# Shaping a minibinder against a beta-lactamase

The target is a beta-lactamase from Campylobacterota, possibly just one domain of it.

Target sequence: MIQKAVDMFEKDRYEEALPIFKQLAKDGNAEAMYYLGMMYYEGWGVEKDEKAAVEWWKKANRRGSLDAKYMLQIICATSSVFARE

Starting binder: MIDLEEVKKLAEEKELSKIGKMRLLSAMHDILYNNTDNEELIEEFAEIVRANSSKDGVIEPIEKFKKILEKVEKYDEEKIAERLKEVIENAN

Folding the sequences together gives this model.
């Protein structure tokens, strides 16, 4: 159940939440994909991996997650890196 | 009637969850995106969001948002604050 995993996540019980989010994401749950993205982005319960985070958020966004859309928008603000000068 | 100081009080009182915090920060970023063409200001706040994504509090990001918003040529603070109040009330 997504809410059970979210409650664990909010209590910093990342190792307990992770397998639940993974199964829900495998089942197509966009909210779970969003949380996996946050976990990879921050290194919560997994080794930090921004590339994996972006891929999870792309999947979530394709399935209608506005939270993921906004995270991609914030991360892609760094796509102006070539305009840093 | 409502201003960004009231938004700070509401955010502190609400005790936002991790996702609630990120929804608030994302809304502030979106507001800048829609209220200025100044990409440097938008990126300045995006950096603040990224630096604060693992932290519990929202007060410092709100204060920095206020400072950045003051550099925007034209904005309606009451409408911005009303949007952020709604976000806070529905965030968790």
């Amino acid at each position: 159940m997504i809410q059970k995993a979210v409650d664990m996540f909010e209590k910093d019980r990342y190792e307990e939440a992770l397998p639940i989010f993974k199964q829900l994401a495998k089942d197509g749950n966009a909210e779970a994909m969003y949380y996996l993205g946050m976990m990879y982005y921050e290194g919560w319960g997994v080794e930090k991996d921004e590339k994996a985070a972006v891929e999870w958020w792309k999947k979530a966004n394709r399935r209608g997650s506005l939270d993921a859309k906004y995270m991609l928008q914030i991360i892609c603000a760094t796509s102006s890196v070539f305009a840093r000068e | 009637m409502i201003d960004l100081e009231e938004v700070k009080k509401l955010a502190e009182e609400k005790e936002l969850s991790k996702i609630g915090k990120m929804r608030l920060l994302s809304a502030m970023h979106d507001i800048l995106y829609n209220n200025t063409d100044n990409e440097e200001l938008i990126e300045e706040f995006a950096e603040i969001v990224r630096a604060n994504s693992s932290k519990d509090g929202v007060i410092e990001p709100i204060e920095k948002f206020k400072k950045i918003l003051e550099k925007v040529e034209k904005y309606d603070e009451e409408k911005i604050a009303e949007r952020l109040k709604e976000v806070i009330e529905n965030a968790n």

Every structure and effect described here is predicted, and none is measured.

## Helix 2 and the loops

The binder's R23 forms a salt bridge with target D67, while its A46 grazes target I74. Do R23->Y and A46->Q cost us any binding?

Prediction: Yes, a great deal. No reliable bound arrangement emerges. The lost charge pair is a plausible cause, though this candidate cannot separate the mutations.

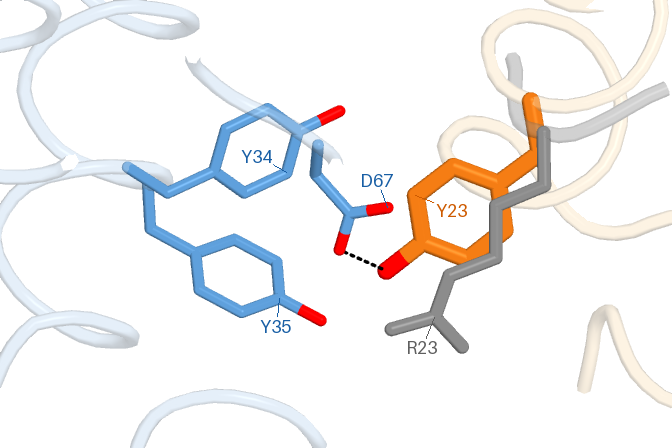
R23->Y, with the old side chain gray, the new one orange and target Y34, Y35 and D67 blue. In every panel, a dashed line is a polar contact in that particular model; a bond that most other predictions lack is treated as absent in the text.

In the binder's loops, S17 rests on target E10, and S54 brushes target E42 and W44. Will S17->N and S54->N let the binder engage more strongly?

Prediction: Yes, more strongly, and this candidate becomes the baseline. Both asparagines keep the serines' contacts, and binder R50 now leans on target I74. Neither mutation can be credited alone.

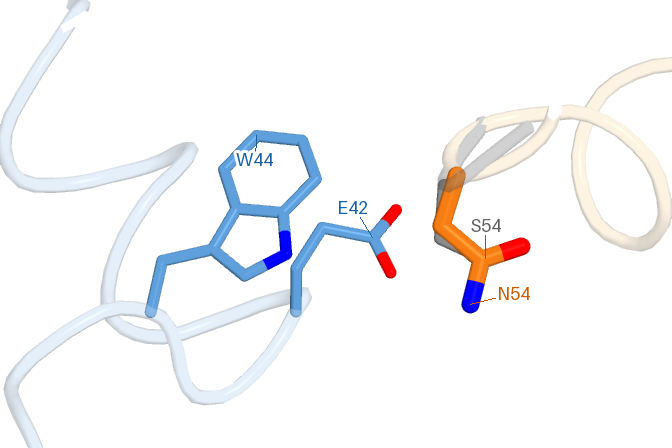
S54->N beside target E42 and W44.

Does R23->Y alone, replacing the binder's partner for target D67, make the association less stable?

Prediction: Yes, far less stable. Again the binder has no dependable placement, so this mutation suffices for the damage. A neutral ring probably cannot replace a positive charge facing aspartate.

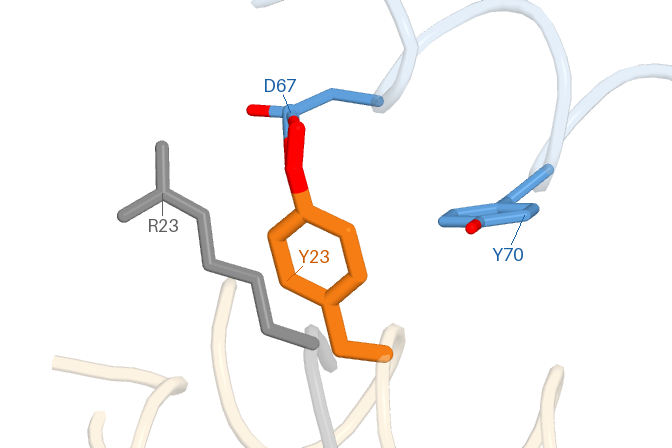
R23->Y near target D67 and Y70.

Binder K18 lies against target F9, E10, Y14 and W44 and pairs with D12, while binder M22 touches target M71. Do K18->N and M22->S cost us anything?

Prediction: Yes, much binding is lost. The binder's N18 keeps only a backbone hydrogen bond to target E10, its S22 hardly reaches the surface, and its S53 loses a hydrogen bond to target E42. Both replacements seem too short and polar for this largely aromatic patch.

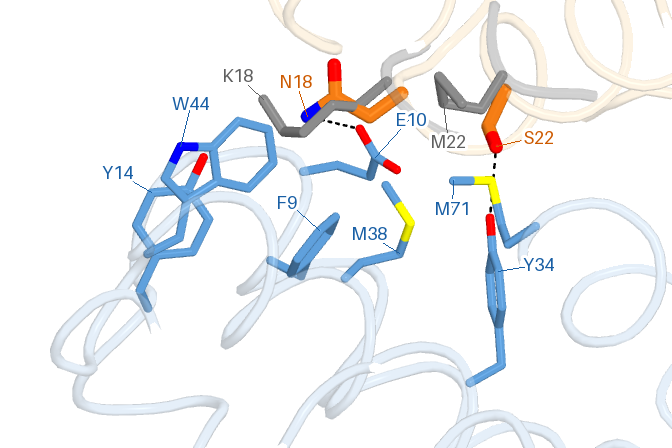
K18->N and M22->S among target F9, E10, Y14, W44 and M71.

Will K18->Y and S53->Q, replacing the binder's partners for target D12 and E42, strengthen engagement?

Prediction: No, it is much weaker. The tyrosine meets target M38 and W44 without a salt bridge, and the glutamine only skims E42. Binder I19 also loses target F9 and E10, suggesting that the ring displaces its neighbour.

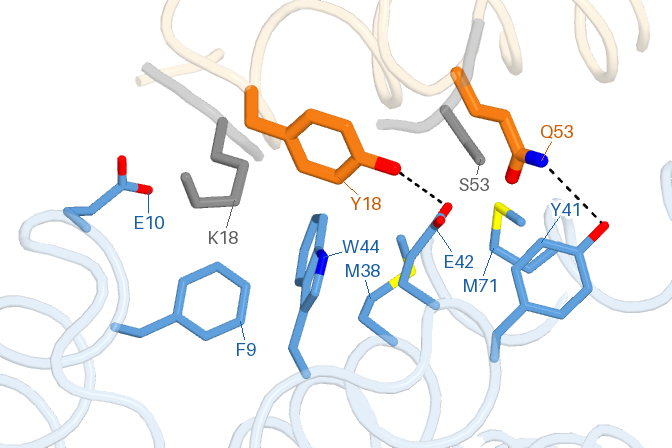
K18->Y and S53->Q with target F9, E10, M38, E42 and W44.

## The nonpolar contacts of helices 2 and 3

Binder I19 nestles against target F9, Y34 and Y35, and binder A46 grazes target I74 and A77. Do I19->R and A46->M destabilize the association?

Prediction: Yes, greatly. The arginine pairs with target E31 and D67 and the methionine covers I74 and A77, but the aromatic packing disappears, and binder R23, H29 and D30 lose contacts. The new salt bridges apparently cannot repay those losses.

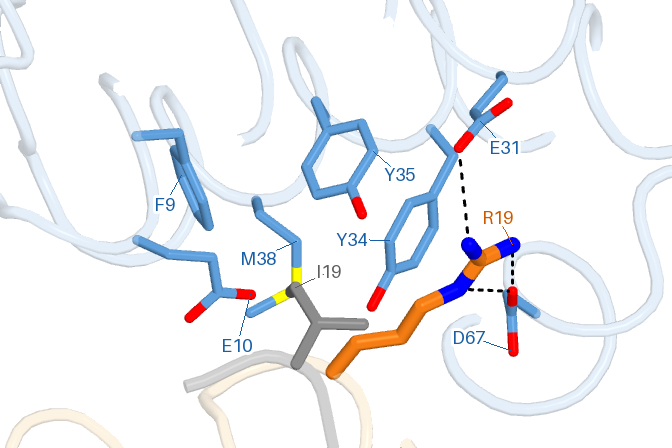
I19->R among target F9, E31, Y34, Y35 and D67.

Binder M22 sits in helix 2 against target M71. Does M22->V cost us any binding?

Prediction: No, it gains binding and joins the baseline. The valine and binder I19 both reach target M38, although binder S26 leaves target Y70. A compact nonpolar side chain may let this end of the helix seat more closely.

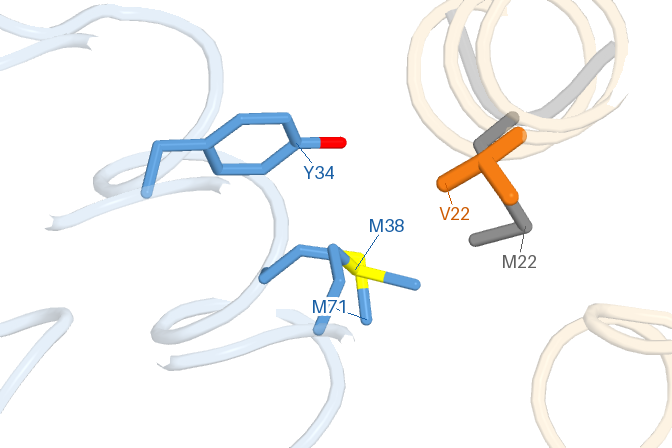
M22->V near target Y34, M38 and M71.

Binder M1 has no lasting contact, and binder E43, in helix 3, just reaches target T78. Will M1->S and E43->L let the binder engage more strongly?

Prediction: Yes, and both enter the baseline. The leucine settles on target T78, perhaps suiting its methyl group. Binder R23 adds a salt bridge to target E31, and binder A46 meets target I74. Binder R50 trades its hydrogen bond to the target's I74 backbone, and its contact with I75, for a hydrogen bond to Y41. The leucine is the likelier contributor, but is not tested alone.

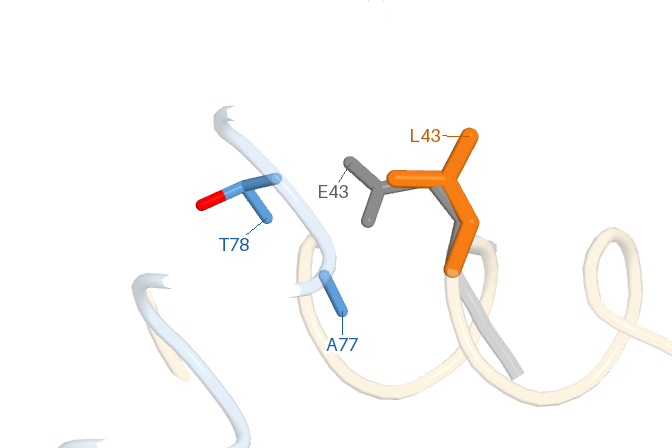
E43->L beside target A77 and T78.

Binder V22 rests on target M38. Does V22->L make the association less stable?

Prediction: Yes, far less stable. Leucine touches the same residue, so the contacts do not explain the drop. Valine's compact shape may simply fit better.

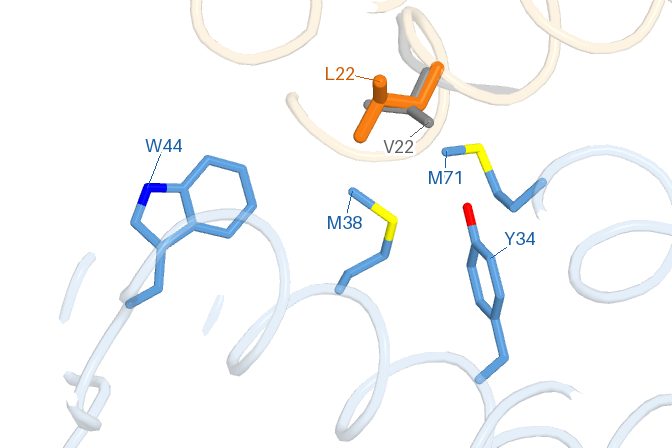
V22->L among target Y34, M38, W44 and M71.

Binder N17 touches target E10, and binder A46 touches target I74. Is there a cost to N17->T with A46->I?

Prediction: Yes, a large loss of binding. The threonine stays on target E10, but the isoleucine shifts to A77, and binder I19, R23 and H29 lose contacts. Extra bulk on helix 3 could be tilting the binder, though either mutation may be responsible.

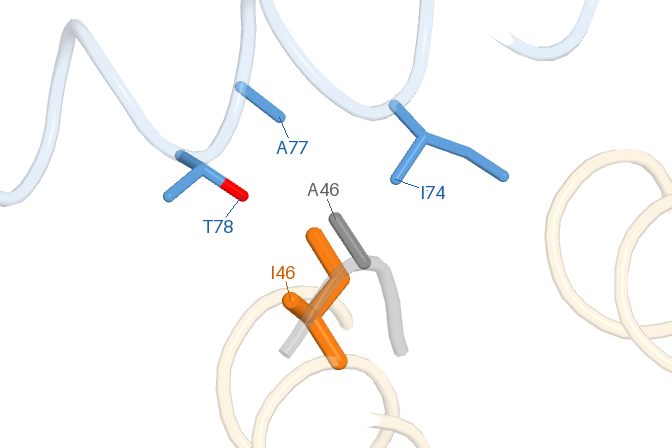
A46->I near target I74, A77 and T78.

## The ends of helix 2 and the polar contacts

Binder K18 now hydrogen-bonds to target Y14 besides pairing with D12, and binder Y33 lies on target Q73. Will K18->I and Y33->Q tighten engagement?

Prediction: No, it weakens sharply. The isoleucine retains target F9, E10 and W44 but loses D12 and Y14, and the glutamine scarcely reaches Q73. Binder I19 loses contacts too. Nonpolar bulk probably replaces only part of what lysine does.

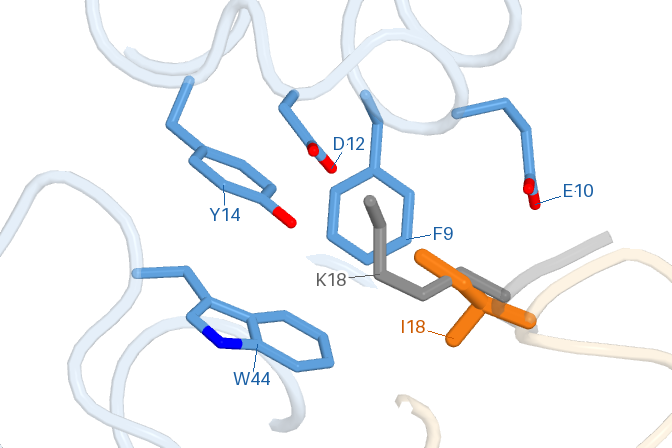
K18->I with target F9, E10, D12, Y14 and W44.

Do N17->S and Y33->K, at binder positions touching target E10 and Q73, destabilize the complex?

Prediction: Yes, severely. The restored serine still meets target E10, but the lysine only brushes Q73. Binder K18, R23 and D30 lose polar links to target Y14, E31 and Q73, respectively. The tyrosine ring may help hold the helix in place.

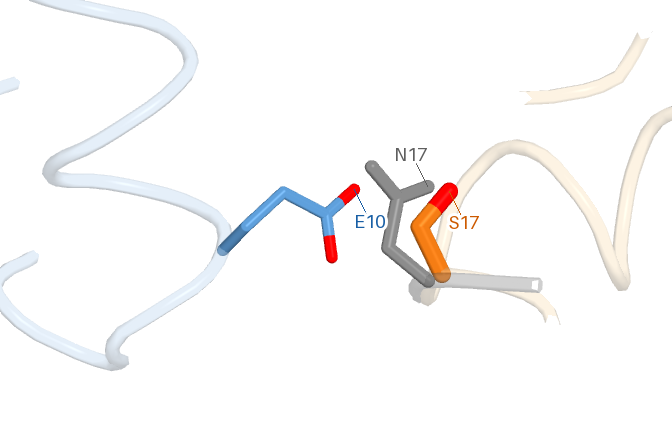
N17->S beside target E10.

Binder R23 bridges target E31 and D67, and binder R83, in helix 5, hydrogen-bonds to target Y70. Do R23->F and R83->Q cost us binding?

Prediction: Yes, heavily. No trustworthy complex emerges. This echoes the tyrosine result and points to the missing charge at position 23, although the glutamine may contribute.

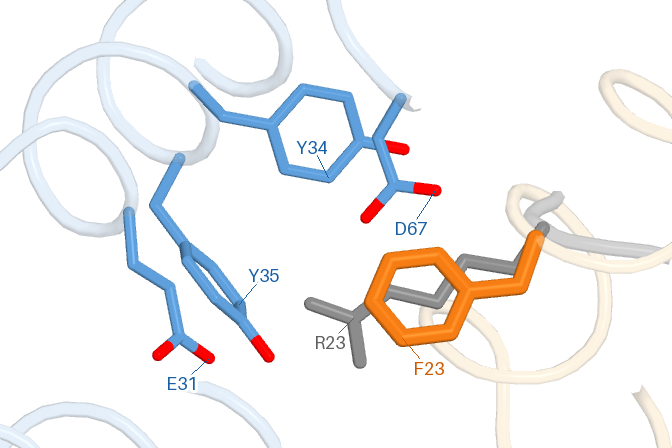
R23->F laid onto the earlier design's pose, with target E31, Y34, Y35 and D67.

Binder I19 contacts target F9, Y34, Y35 and M38, and binder N54 touches target E42. Will I19->M and N54->R give stronger engagement?

Prediction: No, far weaker. The methionine keeps those partners, and the arginine pairs with target E42 and leans on W44. However, binder S53 loses target E42, and binder R23 loses target E31. The new arginine may compete with an existing bond.

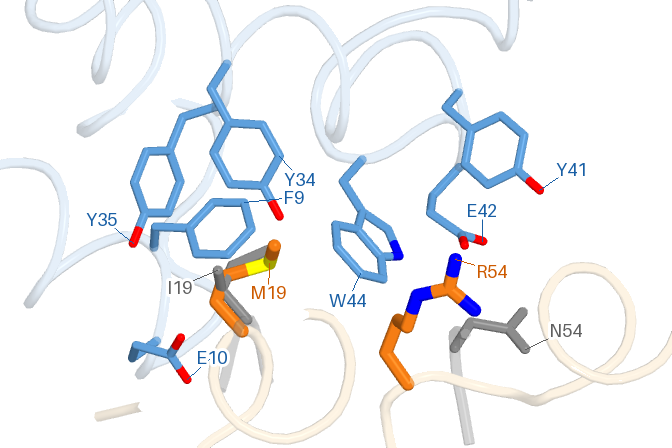
I19->M and N54->R among target F9, Y34, Y35, E42 and W44.

Binder A27 makes only glancing contact with target Y70. Does A27->G make the association less stable?

Prediction: No, stability is about the same, and the baseline keeps alanine. The glycine has no persistent contact, and binder R83 loses its hydrogen bond to target Y70, suggesting that neither interaction matters much.

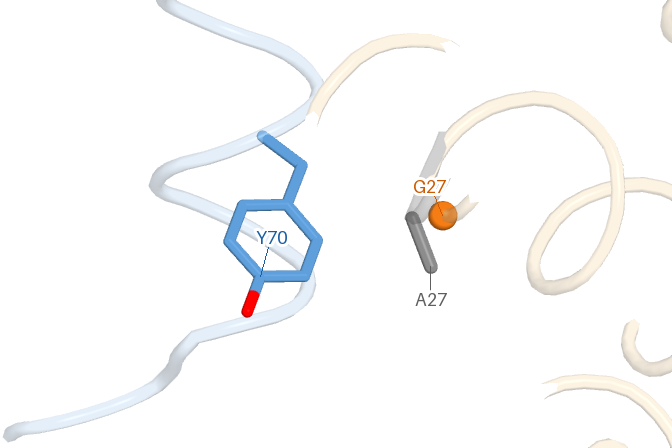
A27->G near target Y70.

Binder Y33 rests on target Q73, and binder S53 hydrogen-bonds to target E42. Do Y33->T and S53->R cost us anything?

Prediction: Yes, binding falls steeply. The arginine meets target Y41 and pairs with E42, which also bonds to binder N54. Yet the threonine hardly reaches target Q73, and binder R23, A46 and R50 lose contacts. The gains in the loop seem to be outweighed elsewhere.

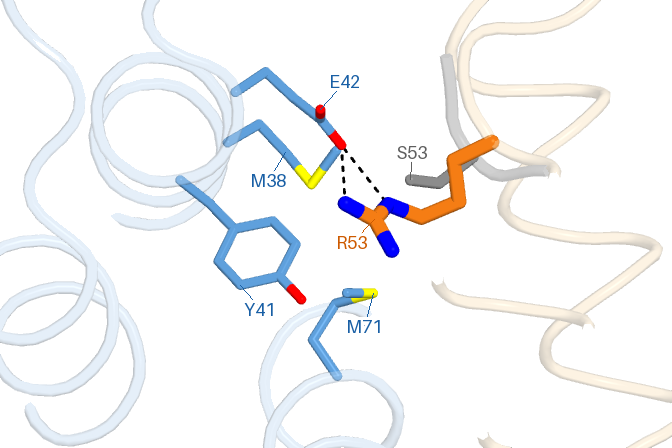
S53->R among target M38, Y41, E42 and M71.

## The whole interface

The best design carries M1->S, S17->N, M22->V, E43->L and S54->N, and is predicted to bind far better than the start.

Final binder: SIDLEEVKKLAEEKELNKIGKVRLLSAMHDILYNNTDNEELILEFAEIVRANSNKDGVIEPIEKFKKILEKVEKYDEEKIAERLKEVIENAN

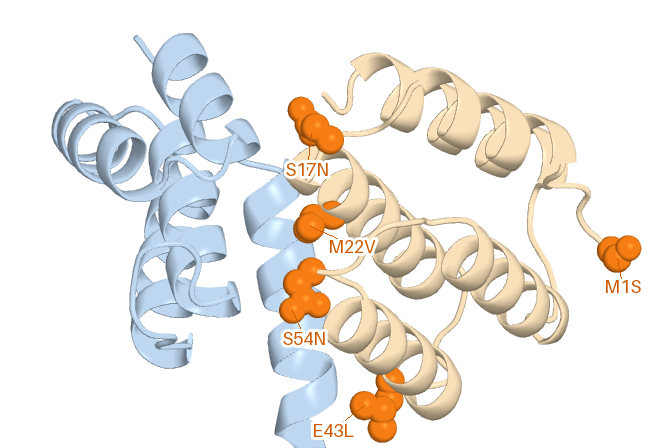
The final complex, with the target pale blue, the binder pale orange and side chains that differ from the start as orange spheres.

The predictions favor an interface built on the binder's helix 2. K18 offers a long chain to the target's aromatic rings and a positive tip to its D12. I19 and the compact V22 supply nonpolar contact around target M38, and R23 answers the target's acidic E31 and D67. Binder Y33 appears useful against target Q73, though it changes only alongside other residues.

Around that helix, they favor a nonpolar L43 against target T78, a small A46 against target I74, S53 bonded to target E42, and asparagines at binder positions 17 and 54.

They disfavor aromatic rings at binder position 23 and leucine at 22. Paired mutations also caution against replacing K18, I19 or Y33, enlarging A46 or S53, and adding salt bridges at the expense of established contacts.